Scientist: What is the target?

Colleague: The single-stranded DNA-binding protein of Salinibacter ruber, or possibly one domain of it.

Scientist: The target sequence is: MPNRSINRNTFIGNLGDTPELTRVSENSVVCNFPLALDDSYEKNGETVEQTVWVEIEAWGKLGEICEQYLDRGSQVYIEGKLVSSTWEDEHGQTRKDLSVRAQEVQFLDSPGDAGGDGAMRQSDPAPEPTSQASGGQDDTFEPDDDLPF
The starting antibody Fv is: VH: QVQLVQSGGEVKKPGASVKVSCKASGYTFRNYAISWVRQAPGQGLEWMGWIIPIRGKTKYAQKVQGRVSMTIDTHTSTANMELRSLRSDDTAVYYCAKESFTLTVDADYLGLDVWGQGTTVTVSS VL: DVVMTQSPLSLPVTLGQPASISCRSSQSLDHSVRGNGLSWFQQRPGQSPRRLIYKISSRASGVPDRFSGSGSGTDFTLKISRVEAEDVGVYYCMQNVQYPYTFGGGTKVEIK

Computed backbone of the complex, before any changes:
Amino acid sequence: MPNRSINRNTFIGNLGDTPELTRVSENSVVCNFPLALDDSYEKNGETVEQTVWVEIEAWGKLGEICEQYLDRGSQVYIEGKLVSSTWEDEHGQTRKDLSVRAQEVQFLDSPGDAGGDGAMRQSDPAPEPTSQASGGQDDTFEPDDDLPF
Amino acid sequence: QVQLVQSGGEVKKPGASVKVSCKASGYTFRNYAISWVRQAPGQGLEWMGWIIPIRGKTKYAQKVQGRVSMTIDTHTSTANMELRSLRSDDTAVYYCAKESFTLTVDADYLGLDVWGQGTTVTVSS
Amino acid sequence: DVVMTQSPLSLPVTLGQPASISCRSSQSLDHSVRGNGLSWFQQRPGQSPRRLIYKISSRASGVPDRFSGSGSGTDFTLKISRVEAEDVGVYYCMQNVQYPYTFGGGTKVEIK
Repeated sequence: MPNRSINRNTFIGNLGDTPELTRVSENSVVCNFPLALDDSYEKNGETVEQTVWVEIEAWGKLGEICEQYLDRGSQVYIEGKLVSSTWEDEHGQTRKDLSVRAQEVQFLDSPGDAGGDGAMRQSDPAPEPTSQASGGQDDTFEPDDDLPF
Repeated sequence: QVQLVQSGGEVKKPGASVKVSCKASGYTFRNYAISWVRQAPGQGLEWMGWIIPIRGKTKYAQKVQGRVSMTIDTHTSTANMELRSLRSDDTAVYYCAKESFTLTVDADYLGLDVWGQGTTVTVSS
Repeated sequence: DVVMTQSPLSLPVTLGQPASISCRSSQSLDHSVRGNGLSWFQQRPGQSPRRLIYKISSRASGVPDRFSGSGSGTDFTLKISRVEAEDVGVYYCMQNVQYPYTFGGGTKVEIK
């Protein structure tokens, strides 16, 4: 019998940036966005702020709808599978990216936005990619737990 | 129950503006575009554009671009369409309609699933 | 713009008999991210349009199974297998594959 794996991932989180739609071919598009997952906890009576960042990819019509409807700070439910890609950079080093390929999306945005017509406010901004750590960062690239609030 | 309820009919002179409102209920208003479609007397249907409430993003048909503005009031779940510099050939019934779609790997656009009752705009001197 | 041409413009039918309405697009509706973006609407006298069919052949909720849609490319058909009195009205096809969305000119169905 072939070996089987379980690769099912579910998240609720907020977009860290505007979704980006990329045309891959004449009839194929992909939408990419970072998703912030709150992983804060209590330690010694104090809140330790922690965020897990997940790259989401949504293909085809799903991706187009996501790009049209979502923005920085939008809250979504994502169900999908973890996927990886490997490439060599301009220095010949092997690089690996992990992302979640969305299989289902639900828009969960809170009602009651203030700011009038068409305005969006982002109370949970994503860190910019250039600010992965605050001080002391070594050359080991870790996408998690290195961002203060 | 999904409903779109529109503002009442209006009579306008050429060169004036009109604002038609469309109040939504029975679904998550922010999640679906509202399209505007008009129908001149005895004529077919003409798509004017849509607005996506969550982002305020708009797409206008080129024929009305420059004269139309679509806006959203999220507090009242209301979409508004303003048509400026009215001409006699803008006389029509104006409809709002909800776009629909699914959000799975089999995602698809499902068309304009619910329509408002229509708003008659008459442009005459 | 994609021009949608319907035929016939007027369709008198006998109760209980089948009816068929044609819709032809000026461009193929294939090769779009939006593929299957062909819908059919019914507009009864004095009423707003009602969605009957979306994605070429999928019936909307609450639409009787006597309505069916078919087609591909540039040629699409709405069929009513057994016309009933409440089917009187104007029928429109619509494409939302390309902007602007465009409708056919309408087919008036009436009981003869």
Where is the site?

Colleague: It centers on the target's helical stretch from Lys61 to Tyr69, the strand from Gln103 to Phe107, and nearby loops. Numbering is sequential along each chain, and antibody residues are marked heavy or light. Every structure and binding outcome here is a computed prediction, not an assay result.

Scientist: Would heavy Val105→Glu with light His31→Asp strengthen the grip on the target?

Colleague: Yes, it strengthens predicted binding, and this variant becomes the parent sequence. In CDR-H3, heavy Glu105 keeps valine's backbone hydrogen bond and packing with target Gln103, a polar neighbor that may suit glutamate. Light position 31, in CDR-L1, has no steady contact either way. Heavy Asn31 and Arg55 gain hydrogen bonds to the target backbone, while heavy Ile54 leaves target Asp109. Neither substitution can be credited alone.

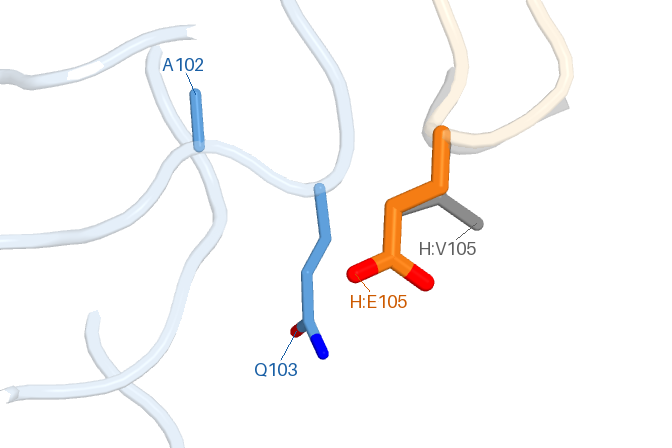
Heavy Val105→Glu beside target Ala102 and Gln103, with the old side chain gray, the new one orange and target residues blue. Dashes in these pictures mark polar contacts in a single prediction; the discussion ignores those that don't recur across predictions.

Scientist: How would heavy Thr28→Asn change the interaction?

Colleague: It likely wouldn't change predicted binding, so the parent sequence stays. This CDR-H1 threonine only grazes target Asp109, and asparagine finds no lasting partner. Swapping small polar residues at the rim seems to matter little.

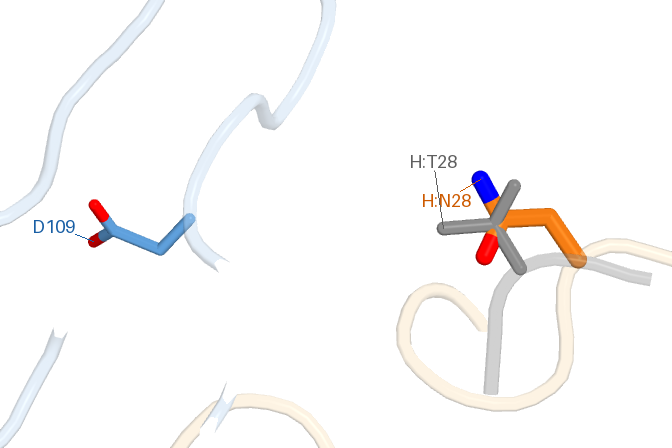
Heavy Thr28→Asn near target Asp109.

Scientist: Is the variant with heavy Phe101→Gly and Thr104→Ala a stronger binder than the parent sequence?

Colleague: No, it is predicted to be far weaker, and is dropped. In CDR-H3, heavy Phe101 lies against target Ile65, Tyr69 and Phe107, whereas heavy Thr104 just brushes target Leu62, Gln103 and Glu104. The variant has no reliable pose, so its contacts are unknown. Removing an aromatic ring from a hydrophobic patch is the likelier cause, though the substitutions aren't separated.

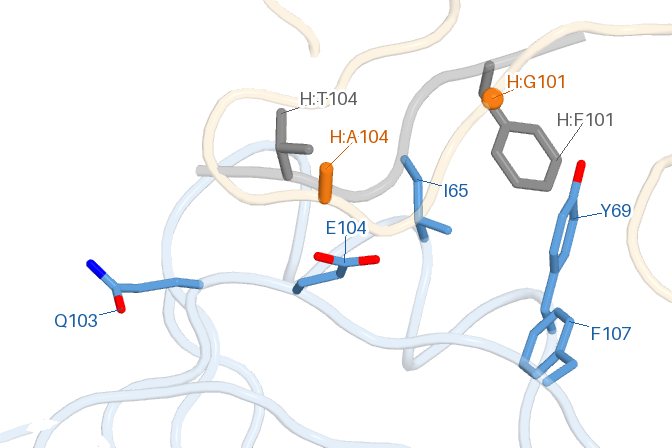
Heavy Phe101→Gly and Thr104→Ala with target Ile65, Tyr69, Gln103, Glu104 and Phe107.

Scientist: True or false: the variant with heavy Ala33→Val and Arg55→Pro binds less tightly than the parent sequence.

Colleague: False; predicted binding is roughly equal, and neither is kept. In CDR-H1, heavy Val33 packs against target Tyr69, replacing alanine's backbone hydrogen bond. In CDR-H2, proline still touches target Asp71 but loses arginine's salt bridge to it and hydrogen bonds to the nearby backbone. The pose moves, bringing heavy Trp50 onto target Gln68 and Tyr69, so new packing may offset the losses.

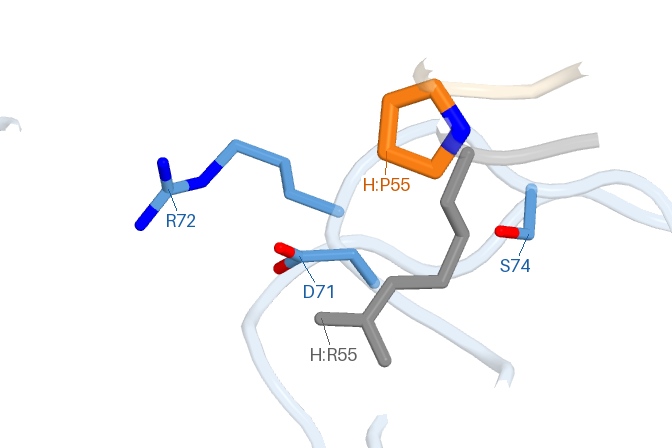
Heavy Arg55→Pro near target Asp71, Arg72 and Ser74, with the old binder laid onto the new pose.

Scientist: What does heavy Ala107→Gln do to affinity?

Colleague: It reduces predicted affinity, so alanine stays. Both residues pack from CDR-H3 against target Lys61 and Leu62. However, heavy Phe101 loses target Phe107, and heavy Asn31 and Tyr109 lose hydrogen bonds, although light Ser32 gains one. The longer, polar glutamine may unsettle a snugly seated loop.

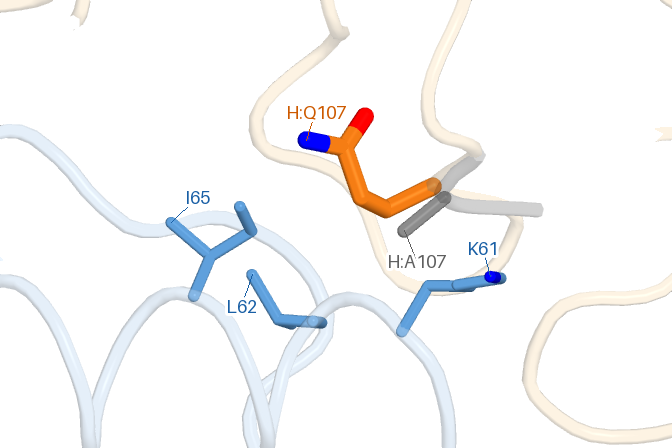
Heavy Ala107→Gln with target Lys61, Leu62 and Ile65.

Scientist: Would heavy Tyr109→Arg strengthen the grip?

Colleague: No, modelled binding stays roughly where it was, and tyrosine remains. This CDR-H3 residue packs on target Ile65 and hydrogen-bonds to Glu64. In a shifted pose, arginine keeps the packing and bonds to target Gln68 instead. Both offer a nonpolar stretch with a polar tip, which may make the trade even.

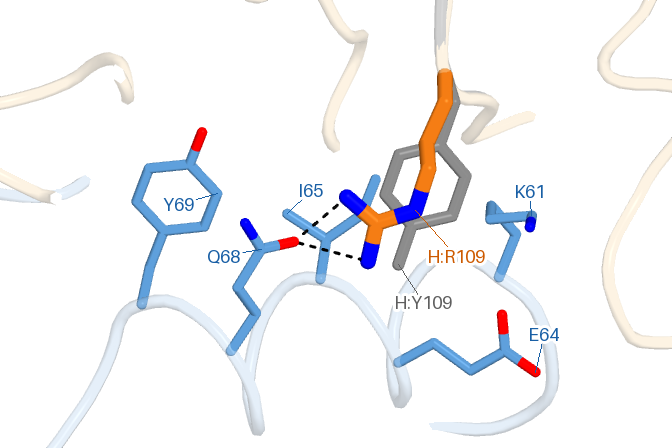
Heavy Tyr109→Arg with target Glu64, Ile65 and Gln68, with the old binder laid onto the new pose.

Scientist: How would heavy Leu103→Trp change the interaction?

Colleague: It would weaken it, by prediction, so leucine is retained. This CDR-H3 leucine nestles among target Leu62, Ile65, Val105 and Phe107, with a backbone hydrogen bond to that valine. Tryptophan keeps the bond but exchanges target Leu62 for Tyr69, while heavy Phe101 and Asn31 lose contacts with target Phe107. The large ring probably crowds its neighbors in a space that fits leucine.

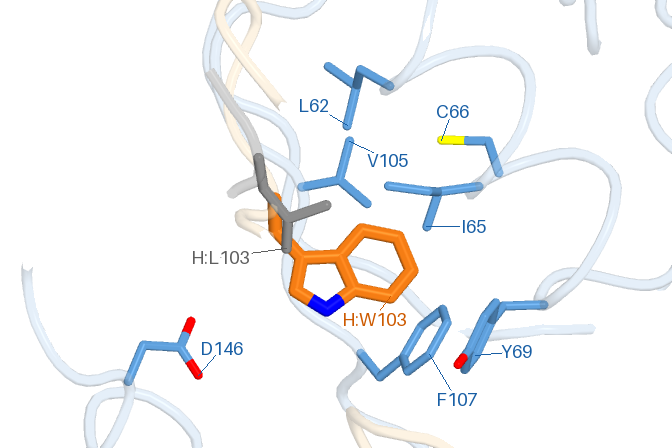
Heavy Leu103→Trp among target Leu62, Ile65, Tyr69, Val105 and Phe107.

Scientist: Is the heavy Tyr32→Arg variant a stronger binder than the parent sequence?

Colleague: Yes, stronger in the predictions, and it becomes the parent sequence. Either residue at this CDR-H1 position only skims target Tyr69. The pose changes, with light Tyr99 gaining a hydrogen bond to target Gln68 and heavy Ile54 leaving target Tyr69. Arginine's own contacts don't explain the gain, which may be indirect.

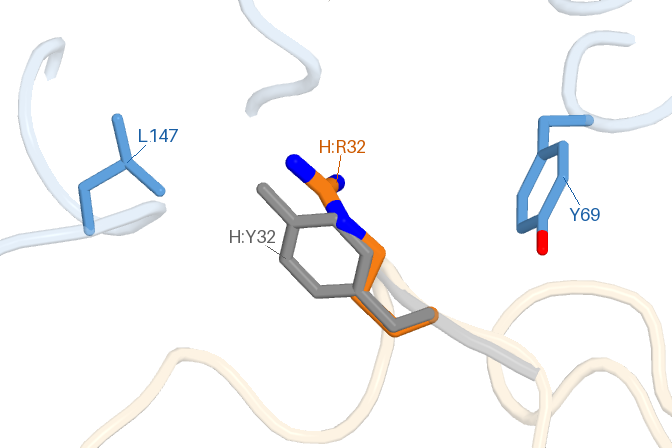
Heavy Tyr32→Arg near target Tyr69 and Leu147, with the old binder laid onto the new pose.

Scientist: True or false: the heavy Arg55→Asn variant binds less tightly than the parent sequence.

Colleague: False; it is predicted to bind more tightly and is carried forward. In the parent sequence, this CDR-H2 arginine now merely rests against target Asp71. Asparagine hydrogen-bonds to the backbone of target Gln68, while the pose adjusts and light Tyr99 loses its bond to that residue. A short amide may fit the helix end well. Together with the proline variant, this suggests positive charge is dispensable here.

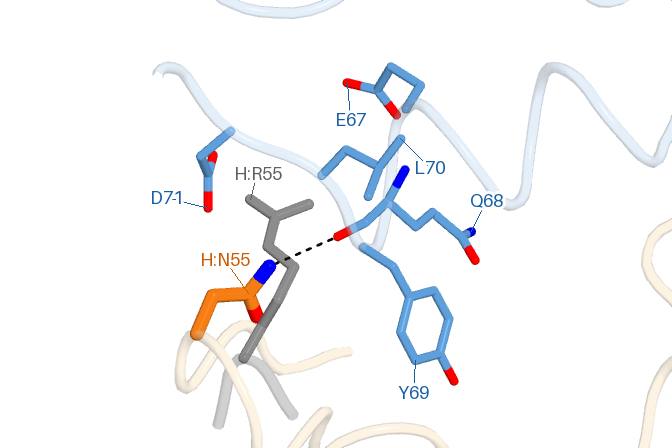
Heavy Arg55→Asn beside target Glu67 through Asp71.

Scientist: What does light Gly35→Tyr do to affinity?

Colleague: It leaves predicted affinity about the same, so glycine stays. The backbone of this CDR-L1 glycine hydrogen-bonds to target Lys61. Tyrosine packs against the lysine instead, in an altered pose. A ring along lysine's hydrocarbon stem plausibly makes up for the bond.

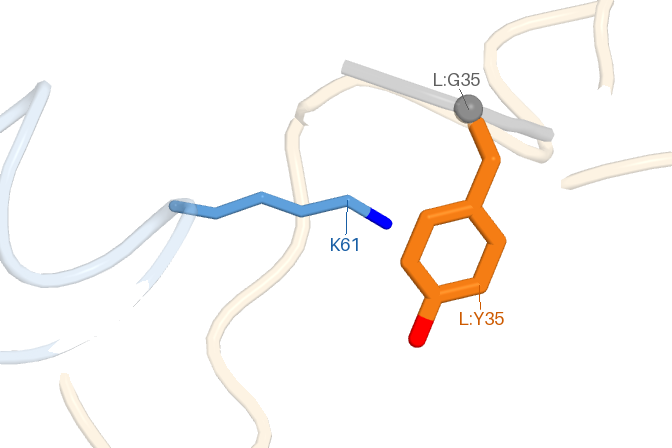
Light Gly35→Tyr beside target Lys61, with the old binder laid onto the new pose.

Scientist: Would light Gly35→Glu strengthen the grip?

Colleague: No, it greatly weakens the predicted grip and is discarded. The pose shifts, and the backbone hydrogen bond to target Lys61 survives, but no salt bridge appears. The contacts don't account for the drop. Since tyrosine is tolerated, size alone is an unlikely cause; negative charge near target Glu64 is one possibility.

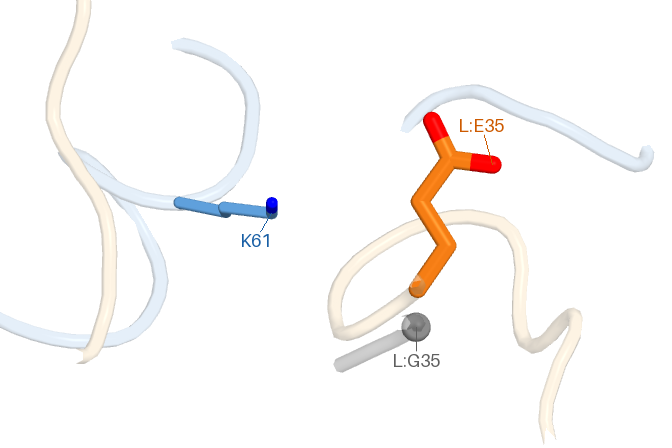
Light Gly35→Glu beside target Lys61, with the old binder laid onto the new pose.

Scientist: How would light Val33→Ser change the interaction?

Colleague: It likely wouldn't change computed binding, and valine is kept. From CDR-L1, valine packs against target Asn27, Val29, Gly60 and Glu64. After the pose moves, the smaller serine only grazes target Asn27, Gly60 and Lys61. Hydrophobic packing on this largely polar edge apparently contributes little.

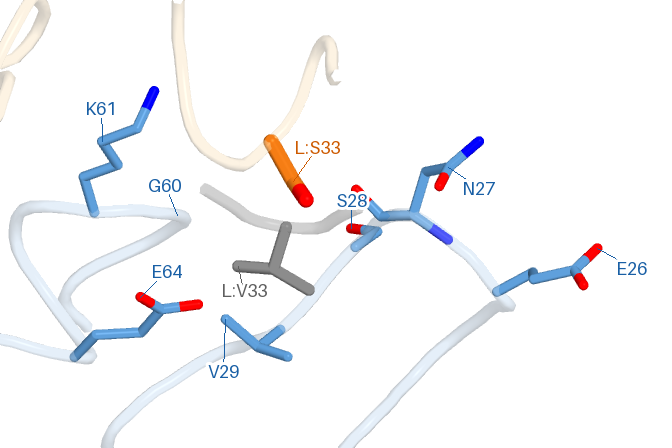
Light Val33→Ser near target Asn27, Val29, Gly60, Lys61 and Glu64.

Scientist: Is the light Arg34→Gln variant a stronger binder than the parent sequence?

Colleague: No, it is predicted to be equivalent, so arginine remains. Its salt bridge from CDR-L1 to target Glu64 becomes a hydrogen bond as the pose shifts. A neutral donor seems to suffice for that carboxylate.

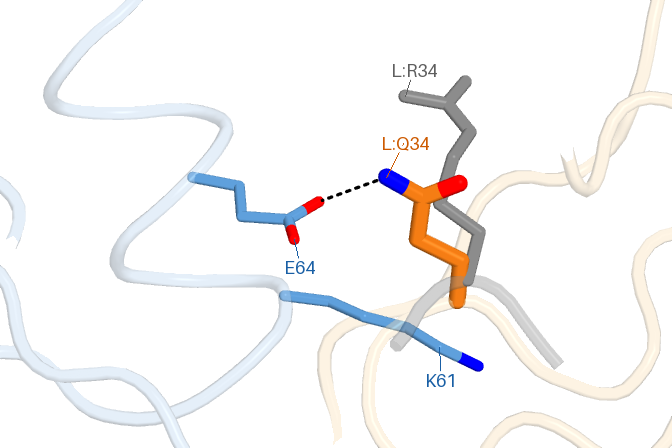
Light Arg34→Gln with target Lys61 and Glu64, with the old binder laid onto the new pose.

Scientist: True or false: the variant with heavy Asn31→Arg and Ala33→Gly binds less tightly than the parent sequence.

Colleague: True, it is predicted to bind less tightly, and both CDR-H1 substitutions are dropped. In a shifted pose, heavy Arg31 keeps asparagine's packing on target Phe107, adding a hydrogen bond to its backbone and a salt bridge to target Asp146. Heavy Gly33 preserves the backbone bond to target Tyr69. Those contacts don't explain the loss. Glycine may loosen the loop, but either substitution could be responsible.

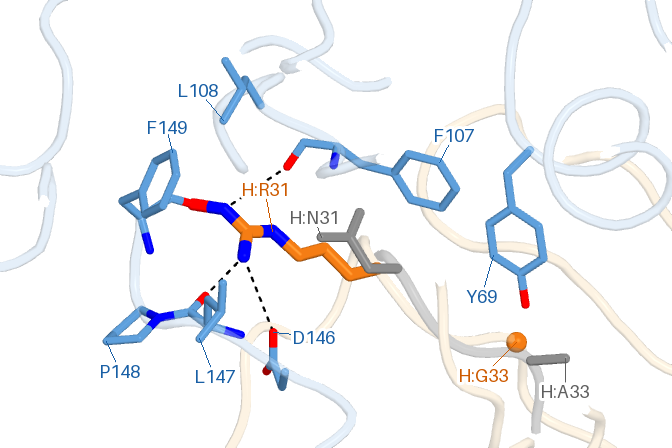
Heavy Asn31→Arg and Ala33→Gly with target Tyr69, Phe107 and Asp146.

Scientist: Which design is best overall?

Colleague: The one carrying heavy Tyr32→Arg, Arg55→Asn and Val105→Glu with light His31→Asp. It is predicted to bind far better than the start, with moderate confidence in the modelled interface.
Its sequence is: VH: QVQLVQSGGEVKKPGASVKVSCKASGYTFRNRAISWVRQAPGQGLEWMGWIIPINGKTKYAQKVQGRVSMTIDTHTSTANMELRSLRSDDTAVYYCAKESFTLTEDADYLGLDVWGQGTTVTVSS VL: DVVMTQSPLSLPVTLGQPASISCRSSQSLDDSVRGNGLSWFQQRPGQSPRRLIYKISSRASGVPDRFSGSGSGTDFTLKISRVEAEDVGVYYCMQNVQYPYTFGGGTKVEIK

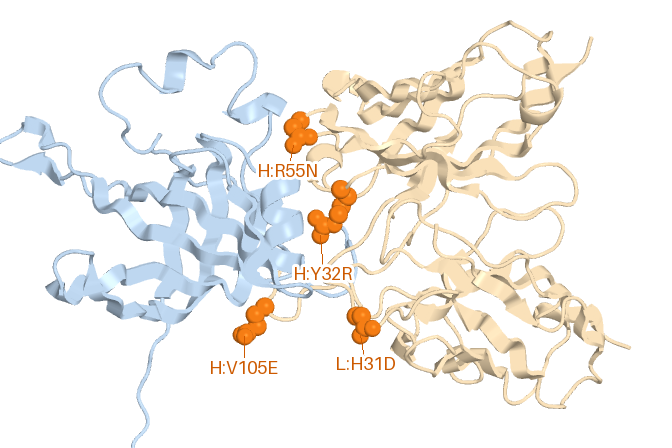
The final complex, with the target pale blue, the binder pale orange and side chains that differ from the start as orange spheres.

Scientist: So what does this target want from a binder?

Colleague: The predictions favor a well-fitted CDR-H3 over target Leu62, Ile65, Tyr69, Val105 and Phe107: an aromatic ring at heavy 101, leucine-sized bulk at heavy 103 and a small residue at heavy 107. Backbone hydrogen bonds from heavy 103 and 105 hold the target strand.

Around that core, they favor a short amide at heavy 55 for the backbone of target Gln68, and arginine at heavy 32 for unclear reasons. Heavy Asp108 pairs with target Lys61, though no variant tests it. Heavy 28 and 109 and light 33 and 34 appear more forgiving.

The predictions argue against the bulkier residues tried at heavy 103 and 107, stripping heavy 101 and 104 together, pairing heavy Arg31 with Gly33, and glutamate at light 35. Extra contacts alone don't guarantee better predicted binding.